Engineer: The target is a DUF4097 domain-containing protein from an unclassified Streptomyces: MSADTSLTGRVTSVTIEDARHGSVRVHQGSDGKVVIHRTVHYHDSAKPHPGQSLSDGSLTFSKGCDDCYIDYDLTVPATAKVSASNSSGAVDITGVAAVKVSTDSGAVTLDRIAGAVDVDSSSGTVRGAGLGAGAATAHSSSGRIDLAFARRPDSVTAHTSSGAVQLSVPGGPYAVTTHTSSGSRSVSVPTGSGPAISVTTSSGDVVVKPA

The starting design is a 94-residue minibinder: MRFSTLSFMELVERLESPEEFLAIYEEMVAALPDLSPEEAERWGGIYADALKKHADRLTEALLERVAREAAAEPEFESLANEARRLLAEKRRRR

Predicted starting complex, target first:
Amino acid sequence: MSADTSLTGRVTSVTIEDARHGSVRVHQGSDGKVVIHRTVHYHDSAKPHPGQSLSDGSLTFSKGCDDCYIDYDLTVPATAKVSASNSSGAVDITGVAAVKVSTDSGAVTLDRIAGAVDVDSSSGTVRGAGLGAGAATAHSSSGRIDLAFARRPDSVTAHTSSGAVQLSVPGGPYAVTTHTSSGSRSVSVPTGSGPAISVTTSSGDVVVKPA
Amino acid sequence: MRFSTLSFMELVERLESPEEFLAIYEEMVAALPDLSPEEAERWGGIYADALKKHADRLTEALLERVAREAAAEPEFESLANEARRLLAEKRRRR
């Protein structure tokens, strides 16, 4: 079951509460418009009623089915803050003001996020490119974390237990702290006083390099 | 293709024993030629989430096999990651 809708009210934040095994795709679009395309996958005997509400600029997609999954493809203003949770579908978010993502095993791809980034994963890979000046936090249990910044971040915290971490940051200096128990460390950015970069893994390599 | 993604999801959510997990792993691999890369990645994730949920019931032998074999498939990176993590946890508690 697929549906397209457009909203013309102001939207400043978008929340997808739980897509389950559905993919989450969110990208910037033309000014002032939100385009909602979602595909609900369900058995014919159990038509679901997934929730959607808009209140005071907050657009929320609630969990609305037990035996289904929902793929989201949203076009939102570049000024929107996006929060999304799922289990295993891919999460692709591009061209928005800030993101908060929680997944179990979905691959997370972020591109051109202007401000804050907060990603929590269990085993999914986390990749970011074109990241902006906000604080970035990425946590995984066993996934690789690869974050590339186009602007000097306010801070970066990246933690995984058994994945590699690679950060690319412009300029410097940075206050860099890195730790790995059984991997190598490579820090090739200027170090000193400046934004904090903290990277921890147990069994992966750590690379902090110039953009 | 034998299963839709929805049917695969429901089947995997009901698995409990290592023997069932192995049988369904083999069905998932057999389905790979018929799946897009995106759908293959989704199926691997569904399976990985189920491994995590039932980890106490699973054996080292199953986890070792899944970790090794999933690592050879690019779409199964998250599954390989999860199987490796669970195997390491099981070995520490031994």
């Amino acid at each position: 079951m697929s549906a397209d809708t457009s909203l013309t009210g102001r939207v400043t934040s978008v929340t997808i509460e739980d897509a389950r095994h559905g993919s989450v795709r969110v990208h910037q679009g033309s000014d002032g418009k939100v385009v909602i395309h979602r595909t609900v996958h369900y058995h014919d005997s159990a038509k679901p009623h997934p929730g959607q509400s808009l209140s005071d600029g907050s657009l929320t997609f609630s969990k609305g089915c037990d035996d289904c999954y929902i793929d989201y493809d949203l076009t939102v203003p570049a000024t929107a803050k996006v929060s999304a949770s799922n289990s295993s579908g891919a999460v692709d978010i591009t061209g928005v003001a800030a993101v908060k993502v929680s997944t179990d095993s979905g691959a997370v791809t972020l591109d051109r996020i202007a401000g804050a980034v907060d990603v929590d994963s269990s085993s999914g890979t986390v990749r970011g490119a074109g990241l902006g000046a906000g604080a970035a936090t990425a946590h995984s249990s066993s996934g690789r974390i690869d974050l590339a910044f186009a602007r000097r971040p306010d801070s970066v915290t990246a933690h995984t237990s058994s994945g590699a971490v690679q950060l690319s940051v412009p300029g410097g200096p940075y206050a860099v702290t890195t730790h790995t128990s059984s991997g190598s460390r490579s820090v090739s950015v200027p170090t000193g006083s400046g934004p904090a970069i903290s990277v921890t893994t147990s069994s992966g390599d750590v690379v902090v390099k110039p953009a | 293709m034998r299963f839709s993604t929805l049917s695969f999801m429901e089947l995997v959510e009901r698995l409990e024993s290592p023997e069932e997990f192995l049988a369904i792993y083999e069905e998932m691999v057999a389905a790979l030629p018929d799946l897009s890369p995106e759908e293959a990645e989704r199926w691997g994730g569904i399976y990985a989430d189920a491994l995590k949920k039932h980890a106490d019931r699973l054996t080292e032998a199953l986890l070792e096999r899944v970790a090794r074999e999933a690592a050879a498939e690019p779409e199964f990176e998250s599954l390989a990651n999860e199987a490796r993590r669970l195997l390491a946890e099981k070995r520490r508690r031994r």

How does it sit?

Analyst: All structures and binding outcomes here are computed predictions, not measurements. Binder helix 1 lies against target H21, H41 to H43, and Y69. Helix 3 pairs charges with target R25 and D71 and reaches S105, while helix 5 covers the serine-rich loops around target S123 and S142.

Engineer: In binder helix 5, E82 rests against target S123, and R85 against target S141 and S142. Should E82Q with R85Q be avoided?

Analyst: No, the pair boosts predicted binding and becomes the incumbent. Both glutamines keep those contacts, and Q85 adds a hydrogen bond to target S142. Neutral amides may suit these uncharged loops, though neither change is tested alone.

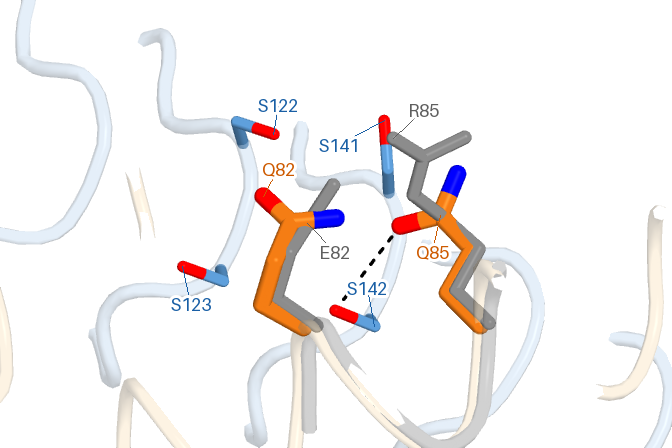
R85Q and E82Q near target S123, S141 and S142, with old side chains gray, new ones orange and target residues blue. Dashes in these pictures mark polar contacts in a single prediction; the text follows the consensus of the predictions, so the two can differ.

Engineer: Binder L6 touches target H41, Y42, H43 and Y69; binder M9, S78 and Q85 meet target H21, S105 and S142, respectively. Would you expect L6A, M9F, S78D and Q85R to help engagement?

Analyst: No, they should hinder it severely. The binder has no reliable placement, so contacts cannot explain why. Trimming leucine plausibly removes valuable aromatic packing.

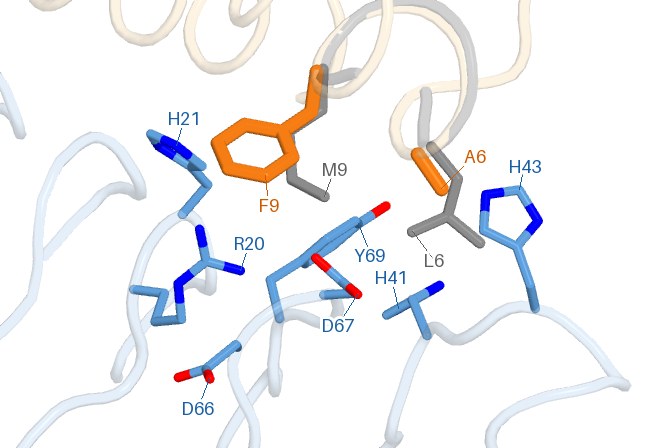
M9F and L6A, laid onto the incumbent's pose, near target H21, H41, H43 and Y69.

Engineer: In helix 3, E38 forms a salt bridge with target R25, and D49 hydrogen-bonds to target S105 beside D104. How would E38H with D49S change engagement?

Analyst: They weaken predicted engagement. H38 loses the bridge and S49 only grazes the target. A new bridge from binder K52 to target D104 apparently cannot compensate.

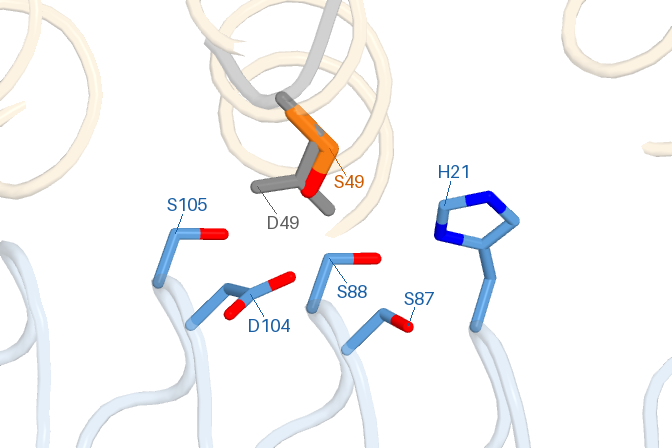
D49S near target H21, S88, D104 and S105.

Engineer: Binder R42 contacts target H21, Y69 and D71; binder D49, E77 and Q85 meet target S105, T125 and S142. Do R42K, D49E, E77P and Q85H leave binding intact?

Analyst: No, they impair modelled binding. K42 keeps the target D71 salt bridge but loses the hydrogen bond to H21's backbone, perhaps lacking arginine's extra donors. P77 loses contact, E49 presses against like-charged target D104, and H85 hydrogen-bonds to target S162 instead of S142.

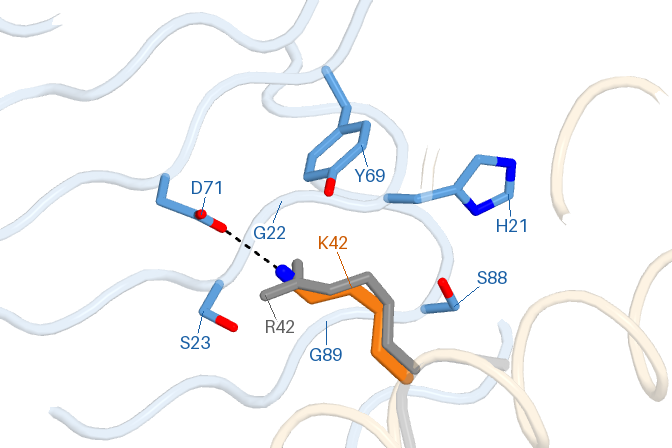
R42K near target H21, Y69 and D71.

Engineer: Binder loop residue F3 has no lasting partner, while E13 pairs with target R20. Give me a call on F3W with E13R: keep, cut, or indifferent?

Analyst: Cut; predicted binding worsens sharply. W3 stays unengaged, R13 lies against target H43, and binder T5 and L6 lose aromatic contacts. Reversing the charge opposite target R20 may displace helix 1.

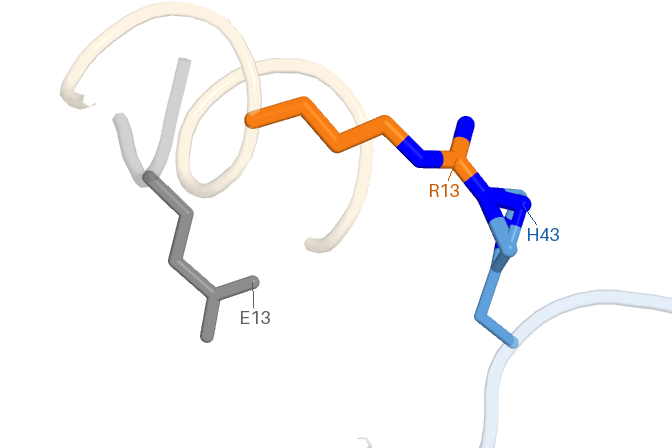
E13R near target H43, with the old binder laid onto the new pose.

Engineer: Binder L6 and E10 share target H43, while binder S78 and Q82 share target S123. Characterise the effect of L6F, E10L, S78F and Q82K.

Analyst: Very unfavourable: computed binding suffers. F6 retains its aromatic neighbours and K82 bonds to target S122, but L10 and F78 lose their predecessors' hydrogen bonds. Helix 3 also sheds polar contacts, suggesting that added bulk disturbs the fit.

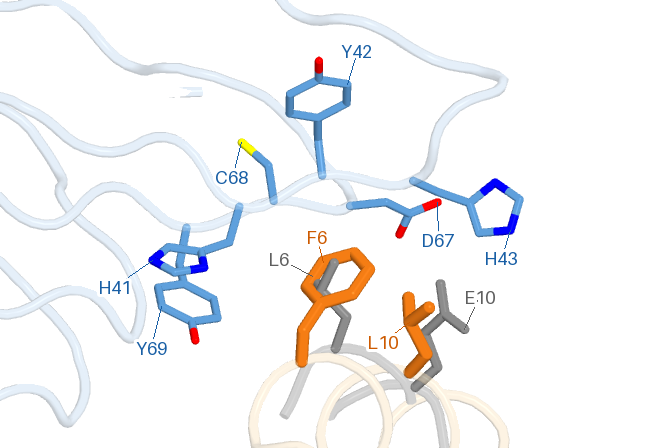
L6F and E10L near target H41, Y42, H43 and Y69.

Engineer: Binder L6 sits on that aromatic patch, and binder E10, E13 and E77 meet target H43, R20 and T125. Should L6Y, E10M, E13W and E77K be avoided?

Analyst: Yes, predicted binding drops steeply. Y6 adds a hydrogen bond to target D67's backbone, but M10, W13 and K77 all disengage. Losing the glutamate contacts probably outweighs that gain.

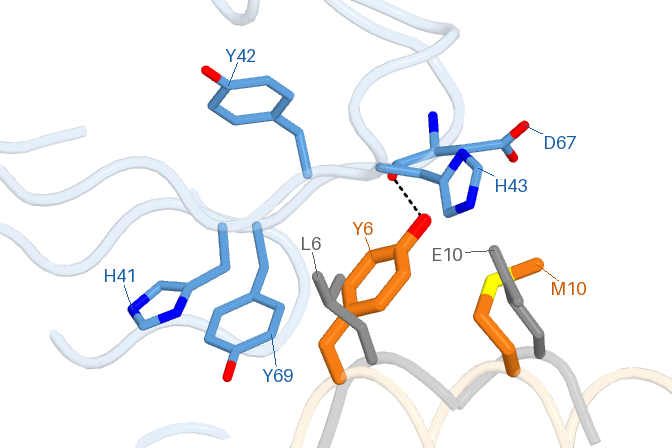
L6Y and E10M near target H43, D67 and Y69.

Engineer: Binder T5 touches target Y69, E10 bonds to target H43, and G45 and D49 bond to target S105. Would you expect T5E, E10T, G45H and D49G to help?

Analyst: No, they should greatly hinder engagement. No dependable bound arrangement emerges, leaving the cause uncertain. Histidine may not fit where glycine lets the backbone approach closely.

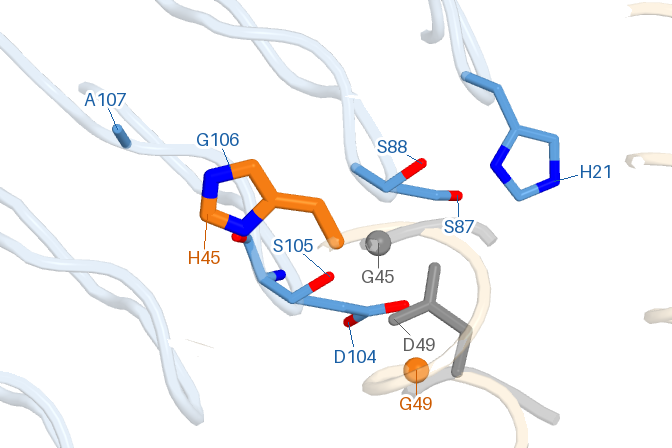
G45H and D49G near target S88, D104 and S105.

Engineer: Binder E38 and R42 pair with target R25 and D71, S78 bonds to target S105, and E41 lacks a regular partner. How would E38V, E41R, R42E and S78D change engagement?

Analyst: They weaken it drastically in the prediction, leaving no trustworthy contacts to inspect. Removing both charge pairs and putting an acid opposite target D71 is a plausible cause.

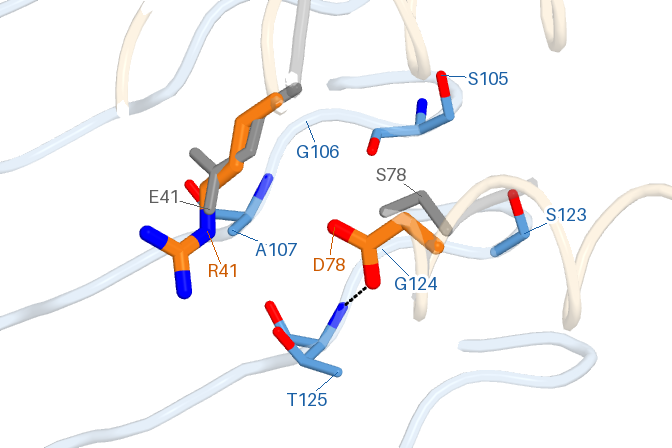
S78D and E41R, with target S105, S123 and T125.

Engineer: Binder E13 and R42 bridge to target R20 and D71, while binder Q82 and Q85 reach target S123 and S142. Do E13L, R42Q, Q82N and Q85N leave binding intact?

Analyst: No, modelled binding is badly impaired. Where this variant sits is unclear, so I can only suspect that neutralising the salt-bridge partners removes its anchors.

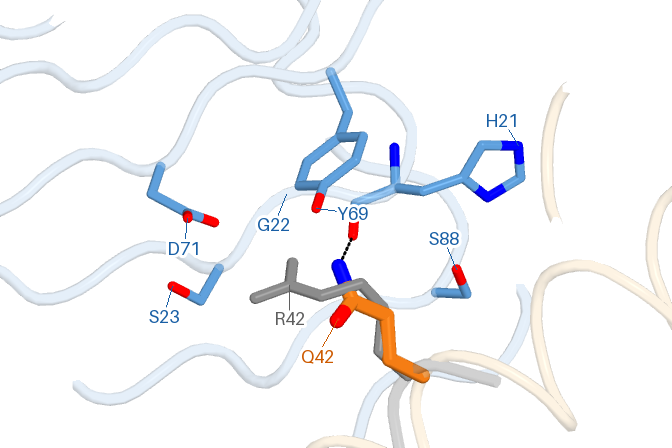
R42Q near target H21, Y69 and D71.

Engineer: Binder E41 makes no consistent contact, and G45's backbone bonds to target S105. Your call on E41R with G45R: keep, cut, or indifferent?

Analyst: Cut; expected binding is far worse, with no convincing placement. As with histidine, a large side chain at binder position 45 may obstruct the approach, though E41R could contribute.

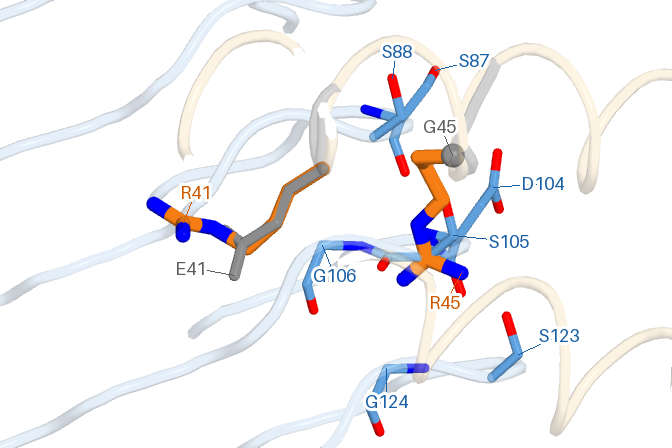
G45R and E41R, laid onto the incumbent's pose, with target S88, D104 and S105.

Engineer: Binder D49 and S78 both hydrogen-bond to target S105. Characterise the effect of D49E with S78E.

Analyst: Strongly unfavourable for predicted binding. E49 bonds to target H21 but remains near acidic D104, while E78 spreads across the target loops and bonds to T125. Those added contacts don't explain the loss; burying longer acids may be costly.

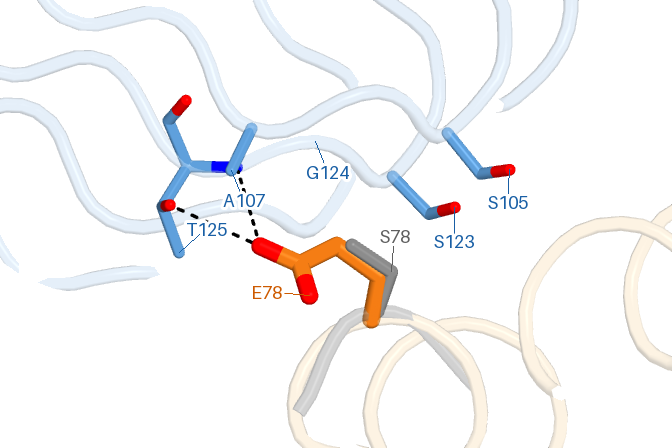
S78E near target S105, A107, S123, G124 and T125.

Engineer: Binder L6 covers the aromatic patch, and binder I46, D49 and E77 touch target H21, S105 and T125. Should L6P, I46M, D49E and E77D be avoided?

Analyst: As a set, yes; computed binding falls a long way. M46, E49 and D77 keep those partners, but P6 loses target H41 and Y69. Proline offers less packing surface and may distort helix 1.

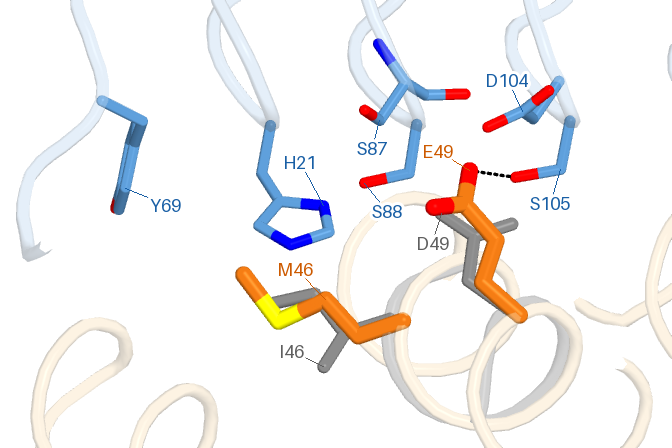
D49E and I46M near target H21, S87, D104 and S105.

Engineer: Binder E10, I46 and S78 meet target H43, H21 and S105, while V12 has no regular target partner. Would you expect E10S, V12A, I46M and S78A to help?

Analyst: Yes, they should help, and this variant becomes the incumbent. S10 hydrogen-bonds to target H43 and D67, M46 and A78 still touch target H21 and S105, and A12 stays unengaged. Binder M9 gains target Y69, and E13 bonds to target H21. Removing an acid near target D67 may let helix 1 settle, but no single change can take the credit.

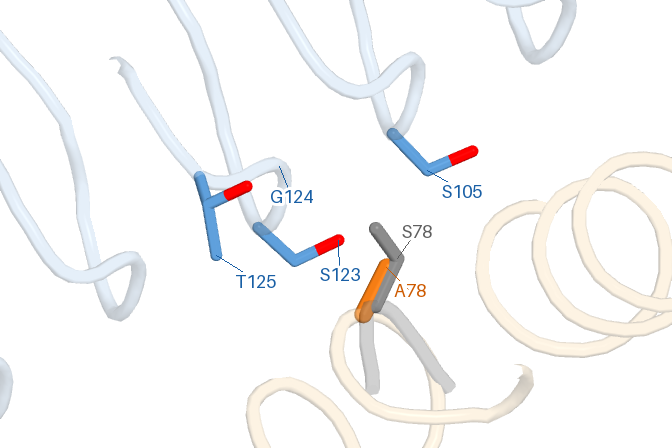
S78A near target S105, S123, G124 and T125.

Engineer: Binder L6 and M9 now share target Y69, while binder E13 and E77 bridge to target R20 and R144. How would L6F, M9V, E13M and E77Q change engagement?

Analyst: They greatly weaken predicted engagement. F6, M13 and Q77 lose contact, and V9 moves to target H43. Phenylalanine kept its contacts at position 6 before, so the combination probably dislodges helix 1.

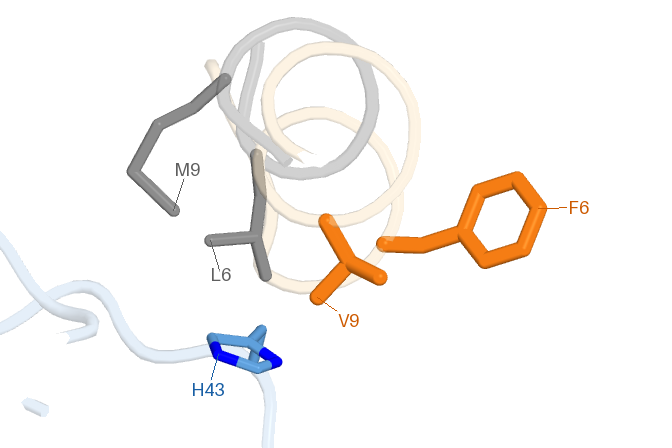
M9V and L6F with target H43, the old binder laid onto the new pose.

Engineer: Neither E41 nor G44 in binder helix 3 consistently touches the target. Do E41Q and G44A leave binding intact?

Analyst: Yes, predicted binding is essentially untouched, and the incumbent stays. Binder R42 gains a backbone hydrogen bond to target S88, but both new residues remain unengaged, which probably explains the tolerance.

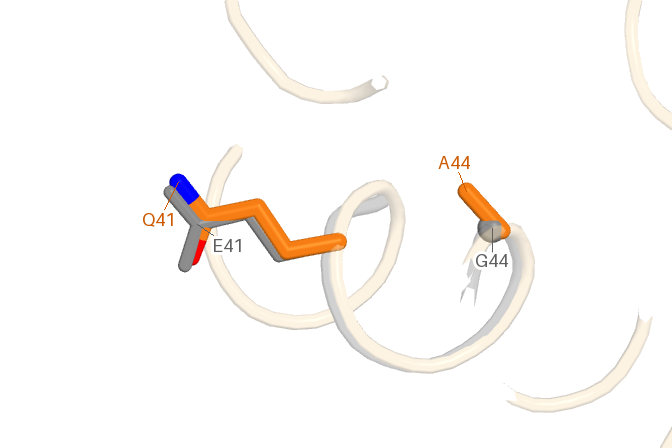
E41Q and G44A, with no target residue close enough to draw.

Engineer: Which design is best overall?

Analyst: The one carrying E10S, V12A, I46M, S78A, E82Q and R85Q, with a confidently modelled interface and far better predicted binding than the start: MRFSTLSFMSLAERLESPEEFLAIYEEMVAALPDLSPEEAERWGGMYADALKKHADRLTEALLERVAREAAAEPEFEALANQARQLLAEKRRRR

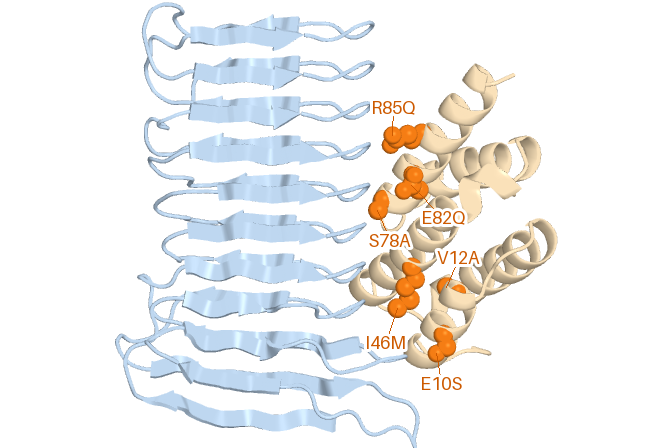
The final complex, with the target pale blue, the binder pale orange and side chains differing from the start as orange spheres.

Engineer: What does this target want from a binder?

Analyst: The changes come in groups, so individual preferences are inferences. The predictions favour nonpolar L6, M9 and M46 against the target's histidines and tyrosines, and a small polar S10 beside target H43 and D67. They favour complementary charges: binder E13, E38 and E77 opposite target R20, R25 and R144, and binder R42 opposite target D71. Along the serine loops, they favour small residues at binder positions 45 and 78, aspartate at 49, and neutral amides at 81, 82 and 85. They argue against breaking the salt bridges, shrinking L6, or placing bulky or charged side chains at 45 and 78.